# Mutating a minibinder against a Bacillus Cna B-type domain-containing protein

The target is a Cna B-type domain-containing protein from Bacillus.

Target sequence: TVDGTTITNTYKNTDKTEVSGKKVWDDNNAIDRPLSIKVDLLQNGKVIDTKEVSVATNWKYTFEKLRVYDANGVAYKYEVKEQPVAGYKSEVNGYDITNTKIKDDPKDPST

Starting binder: NLYSKKEKKKMISRYRTMSKFLNEMADKLEKDPDDEEGKENFKKLIALYIKIKARLLKALASQ

Structure prediction before any mutation:
């Protein structure tokens, strides 16, 4: 039975989710590997948070208590992106980040 | 000099940061000795530390 023309503004916009993933290094344990990296969380393409990921976090991260819906009841799109790391190509698969060493330049002991 | 002053400073800073993480991981594993993932990460950090230490010694000897 139809409830007439009443529009119920009952967004379930307090629903929460989380985004978690791991950092993998495909660099043969390179001497110049960064000791930590930063992961940006993007909500509909906008960076809304950043977390440091390191050996102290077991190369893992979690962004908790993220809203599922915007003010209009539309689901947010969440993505993650590693802040640039010199000498590495960063690839994201889901929320897992893998850095591969860029091999175009001979290693200089200055690093 | 094989290394610039800036490069030596960066290497020393990296050595200091590495030592901080080594201590943090040792503390973590003391509290949870069954953390297999932590043990594996600690081993990798130790291996990297050995390489960095050797390079720093070489850089300091070239002054």
């Amino acid at each position: 039975t139809v409830d007439g023309t009443t529009i119920t503004n009952t967004y379930k916009n307090t629903d929460k989710t989380e985004v978690s993933g791991k950092k993998v290094w495909d660099d043969n344990n390179a001497i110049d590997r960064p000791l930590s990296i930063k992961v940006d969380l993007l909500q509909n393409g906008k960076v809304i948070d950043t977390k440091e990921v390191s050996v102290a976090t077991n190369w893992k991260y979690t962004f908790e208590k993220l809203r599922v819906y915007d003010a209009n009841g539309v689901a947010y799109k969440y993505e993650v992106k590693e802040q640039p790391v010199a000498g590495y190509k960063s690839e994201v698969n889901g929320y897992d980040i893998t850095n591969t060493k860029i091999k175009d330049d001979p290693k200089d002991p200055s690093t | 000099n094989l290394y610039s002053k800036k490069e030596k400073k960066k290497m020393i800073s990296r050595y200091r940061t590495m030592s901080k993480f080594l201590n943090e991981m040792a503390d973590k594993l003391e509290k949870d000795p069954d953390d297999e993932e932590g043990k594996e990460n600690f081993k990798k950090l130790i291996a990297l530390y050995i390489k960095i230490k050797a390079r720093l010694l070489k850089a300091l000897a070239s002054q």

All structures and binding outcomes here are computed predictions, not measurements.

## R to H at position 14

Q: What does R to H at position 14, in the binder's first helix, do?

A: The design ranks about level with the start, which remains the reference. Neither can be placed reliably on the target, so there are no contacts to compare.

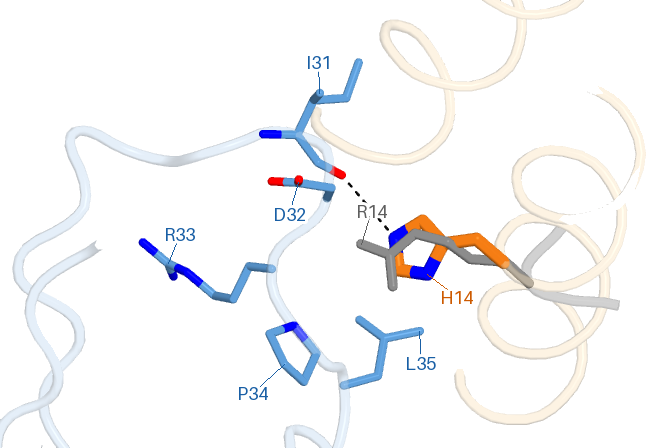
R to H at position 14, with the old side chain gray, the new one orange and target residues I31 to L35 blue. Throughout, dashed lines are the polar contacts of just the one model drawn; only those that persist from model to model count as bonds in the text.

## Y to E at position 15

Q: What about Y to E at position 15, next door?

A: Predicted affinity rises sharply, and this becomes the reference. The binder now has a credible pose, yet E15 makes no consistent contact with the target, so the benefit may be indirect.

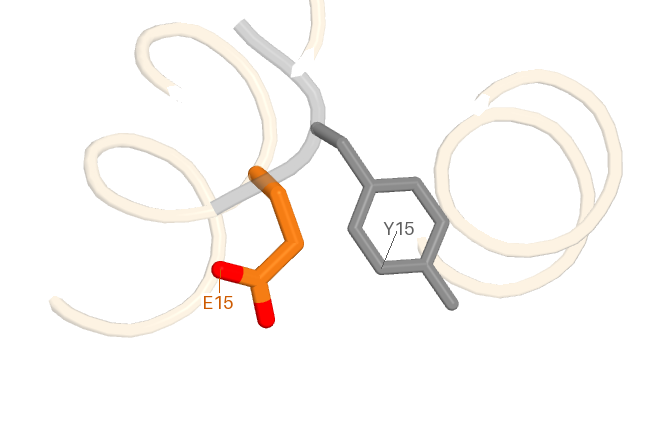
Y to E at position 15, with no target residue near enough to draw.

## T to D at position 17

Q: How does T to D at position 17, in the first helix, fare?

A: Computed binding goes down steeply. T17 rests against target L35, whereas the mutant has no dependable pose. A charged carboxylate is probably a poor neighbor for that leucine.

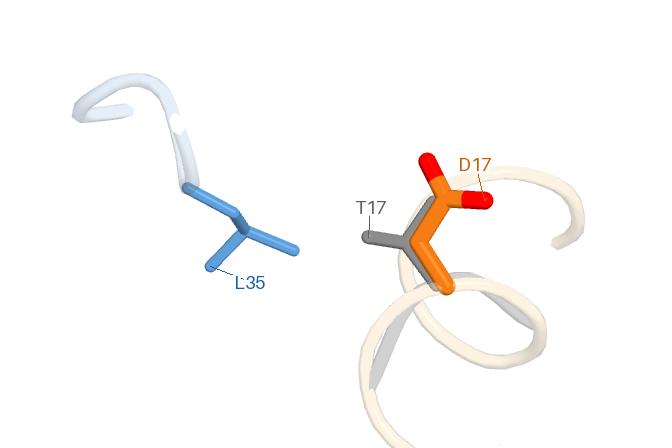
T to D at position 17, laid onto the earlier pose beside target L35.

## L to N at position 45

Q: What follows from L to N at position 45, in the second helix?

A: Predicted affinity increases greatly, giving a new reference. Both side chains lie against target V55, but now binder F21, E24 and M25 gain contacts with target S36, A56 and V55, respectively. Asparagine may let the first helix settle closer.

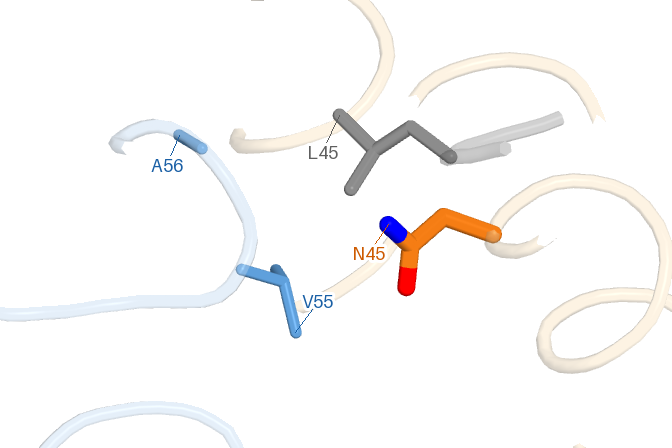
L to N at position 45, with target V55 and A56.

## N to S at position 45 and R to K at position 55

Q: What happens with N to S at position 45 plus R to K at position 55?

A: The design ranks lower. Serine only grazes target V55, and binder E24 and M25 lose their new contacts. Lysine, like arginine, just brushes target I31. Serine may be too short, but the mutations' effects cannot be separated.

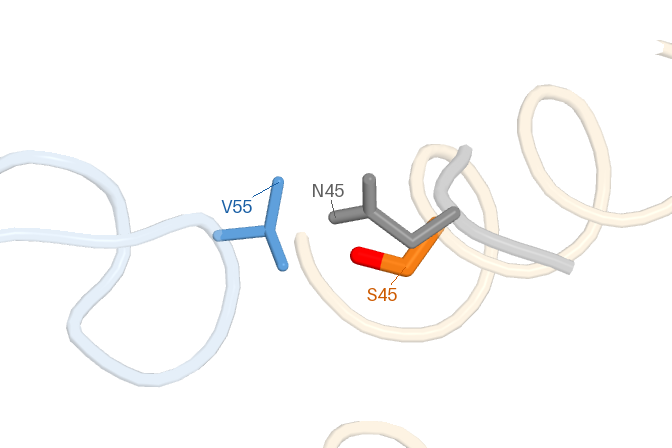
N to S at position 45, with target V55.

## L to K at position 2 and K to E at position 44

Q: Do L to K at position 2 and K to E at position 44 matter?

A: Computed binding holds about steady, and the reference stays. Binder position 2, in a loop, has no lasting target contact either way. Glutamate at 44 gives up only a faint touch on target N58.

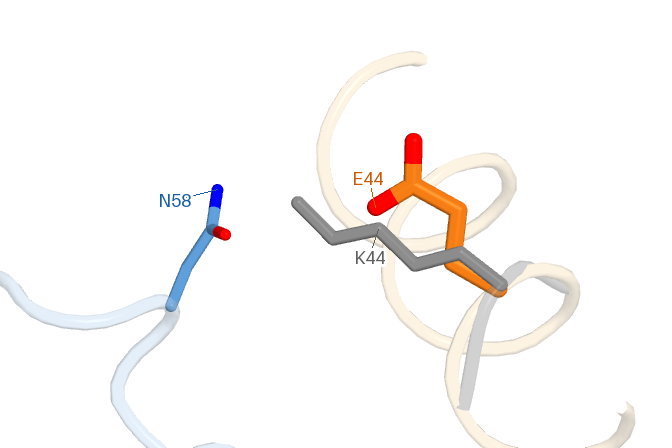
K to E at position 44, with target N58.

## E to R at position 37 and L to V at position 48

Q: What comes of E to R at position 37 with L to V at position 48, both in the second helix?

A: The predicted effect is strongly negative, and the pose becomes uncertain. Binder E37 had a hydrogen bond to target N58 and a salt bridge with target K60, which arginine would likely repel. Binder L48 lightly touched target L35. Either mutation could be responsible.

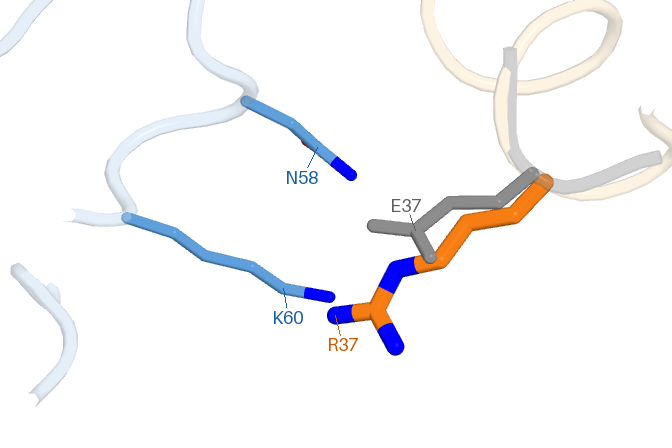
E to R at position 37, laid onto the earlier pose with target N58 and K60.

## N to I at position 45

Q: How does N to I at position 45 compare?

A: Predicted affinity falls a long way. Isoleucine still meets target V55, but binder E24 and M25 lose their contacts, and binder K28 loses its hydrogen bond to the backbone of target A56. Like leucine, this bulkier nonpolar residue may hinder the first helix's approach.

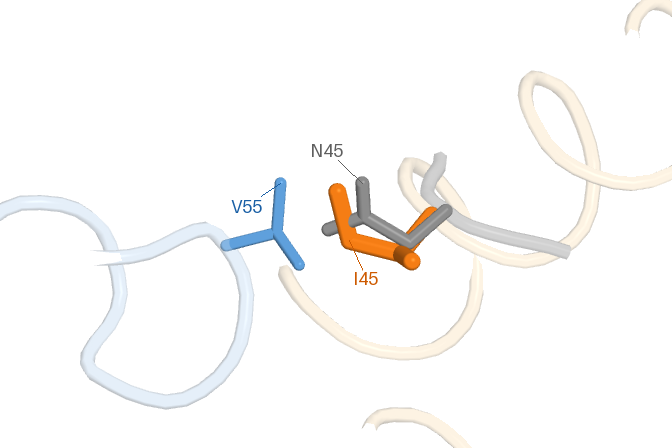
N to I at position 45, with target V55.

## R to Q at position 14 and I to V at position 52

Q: What do R to Q at position 14 and I to V at position 52 do together?

A: The design ranks far lower. Binder R14 hydrogen-bonds to the backbone of target I31 and R33 and lies against D32 and L35; glutamine keeps only the I31 bond. Binder position 52 trades a light touch on target L35 for one on I31, and binder E24 leaves target A56. This pair alone cannot show which loss matters.

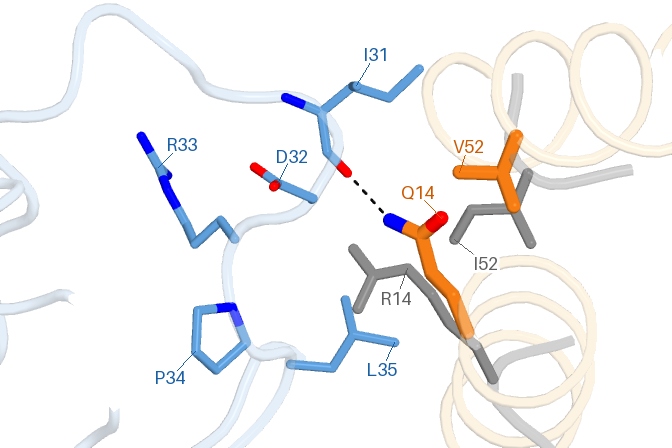
R to Q at position 14 and I to V at position 52, with target I31 to L35.

## R to H at position 55

Q: What is the effect of R to H at position 55, in the second helix?

A: Predicted affinity is essentially unchanged, so the reference stands. Histidine sits more fully against target I31 than arginine does, but binder E24 loses target A56. The two changes may offset each other.

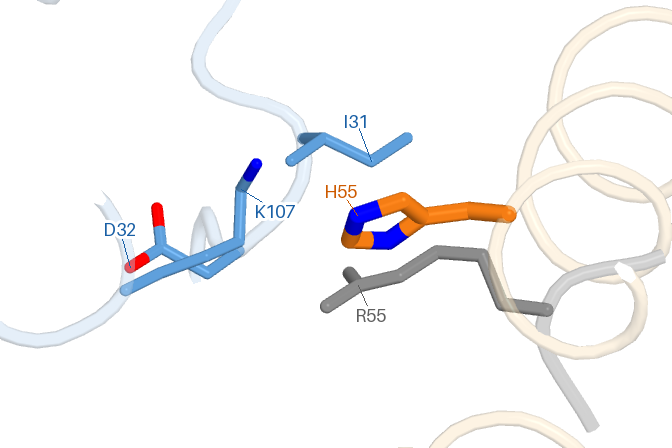
R to H at position 55, with target I31, D32 and K107.

## I to V at position 52

Q: What does I to V at position 52 do alone?

A: Computed binding goes down. One carbon smaller, valine loses isoleucine's slight contact with target L35, and binder E24 again leaves target A56. Isoleucine's extra bulk may help support the interface.

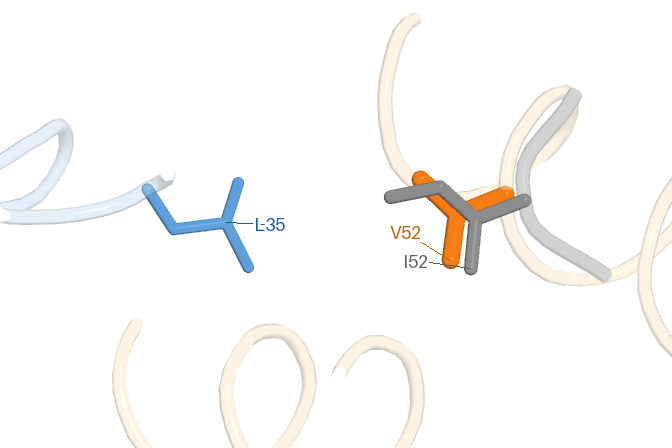
I to V at position 52, with target L35.

## R to Q at position 14

Q: And R to Q at position 14 alone?

A: Predicted affinity rises, making this the reference. Of arginine's contacts, glutamine again keeps just the hydrogen bond to the backbone of target I31. Binder E24's packing and K28's hydrogen bond at target A56 are lost too. The contacts explain neither the gain nor why this mutation fares so poorly alongside V52.

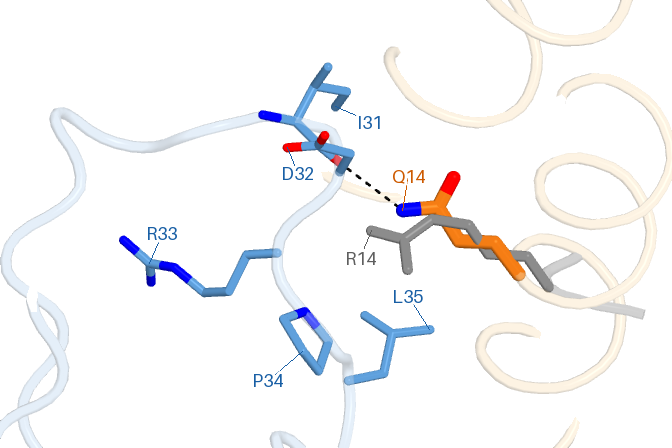
R to Q at position 14, with target I31 to L35.

## E to P at position 24

Q: Where does E to P at position 24, in the first helix, lead?

A: Predicted affinity decreases sharply. Glutamate skims target A56, while proline makes no regular contact. The binder shifts: its F21 loses target L35, S36 and E52, while its K44, L48 and K51 engage target N29. Proline lacks a backbone NH and probably distorts the helix.

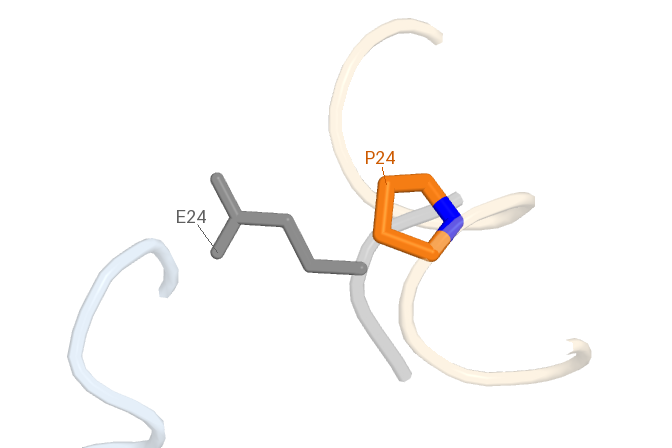
E to P at position 24, with the old binder laid onto the new pose and no target residue near enough to draw.

## I to T at position 52

Q: How does I to T at position 52 turn out?

A: It ranks much lower, with no trustworthy pose. Binder I52 only brushes target I31 and L35, yet both smaller replacements do poorly. Its nonpolar bulk may also help hold the binder's helices together.

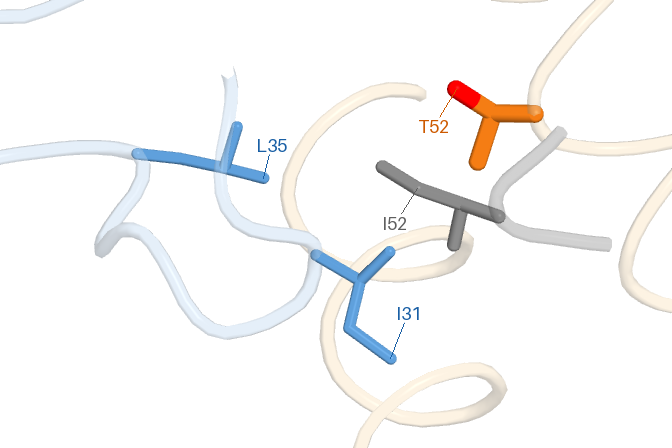
I to T at position 52, with target I31 and L35.

## R to K at position 16 and M to G at position 25

Q: What results from R to K at position 16 with M to G at position 25, both in the first helix?

A: The predicted effect is positive, and both mutations enter the reference. Neither residue at 16 holds a target contact. Binder M25 lay against target V55 and A56, whereas glycine's backbone hydrogen-bonds to the backbone of target A56 and to N58.

The pose shifts, and binder L22, E24 and K28 gain packing against target V55, A56 and T57, respectively. Binder F21 loses target S36 and E52, and binder E37 loses its salt bridge with target K60. Removing a side chain plausibly allows a closer approach, though neither mutation is tested alone.

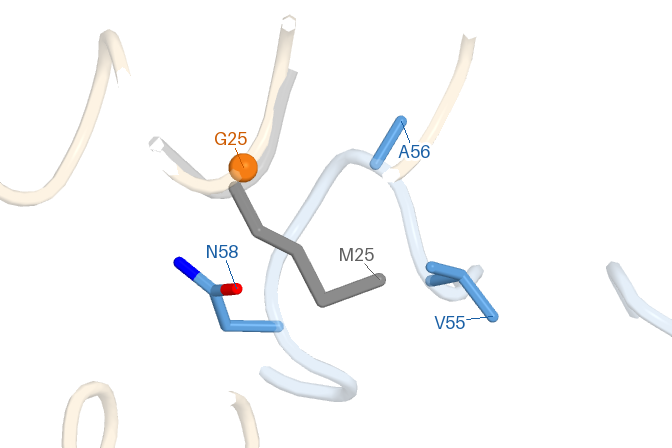
M to G at position 25, with the old binder laid onto the new pose and target V55, A56 and N58 drawn.

## L to I at position 48

Q: What does L to I at position 48 bring?

A: Computed binding goes down markedly, and the pose is no longer reliable. In the reference, binder L48 nestles against target N29 and R33. Isoleucine is the same size but branches nearer the backbone, so shape probably matters.

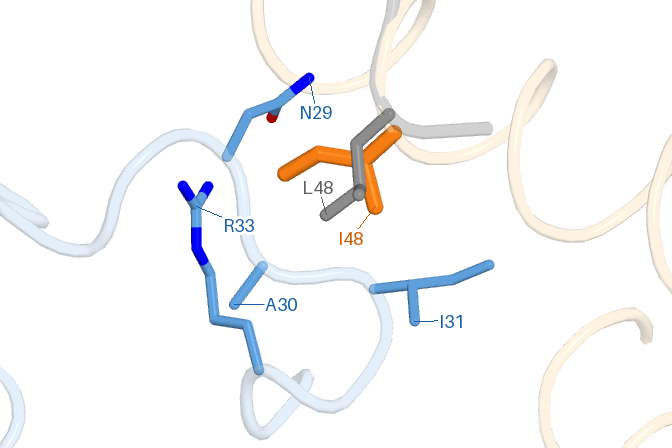
L to I at position 48, laid onto the earlier pose with target N29, A30, I31 and R33.

## L to R at position 48

Q: And L to R at position 48?

A: Predicted affinity falls steeply, again without a convincing pose. Arginine is longer than leucine and would bring a positive charge near target R33, so both fit and charge may count against it.

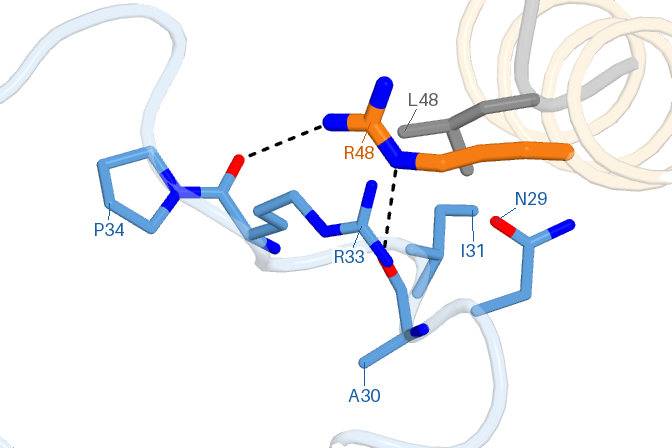
L to R at position 48, with target N29, A30, I31, R33 and P34.

## What this target wants from a binder

The best design carries Q14, E15, K16, G25 and N45. It ranks far above the start and has a confidently predicted interface.

Final binder: NLYSKKEKKKMISQEKTMSKFLNEGADKLEKDPDDEEGKENFKKNIALYIKIKARLLKALASQ

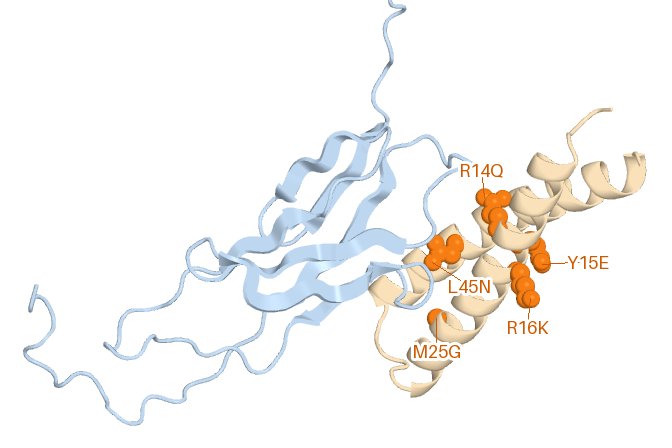
The final complex, with the target pale blue, the binder pale orange and side chains that differ from the start as orange spheres.

The predictions favor a largely nonpolar face over target L35 and V55, supplied by binder T17, M18, F21 and L22. Beside it, binder G25 allows backbone hydrogen bonds to target A56 and N58, with binder E24 and K28 also against A56. Binder position 45 does best with asparagine, which meets target V55 and hydrogen-bonds to W59.

Polar groups secure the edges of the modelled interface. Binder Q14, N41 and K51 hydrogen-bond to the backbone of target I31, N58 and N29, respectively. Acidic binder D35 and E37 form salt bridges with target K60 and K22. The predictions also favor leucine at binder position 48, isoleucine at 52 and glutamate over tyrosine at 15.

They disfavor aspartate at binder position 17, proline at 24, leucine or isoleucine at 45, isoleucine or arginine at 48, and valine or threonine at 52. Charge reversal at 37 is also suspect, though tested only alongside another mutation.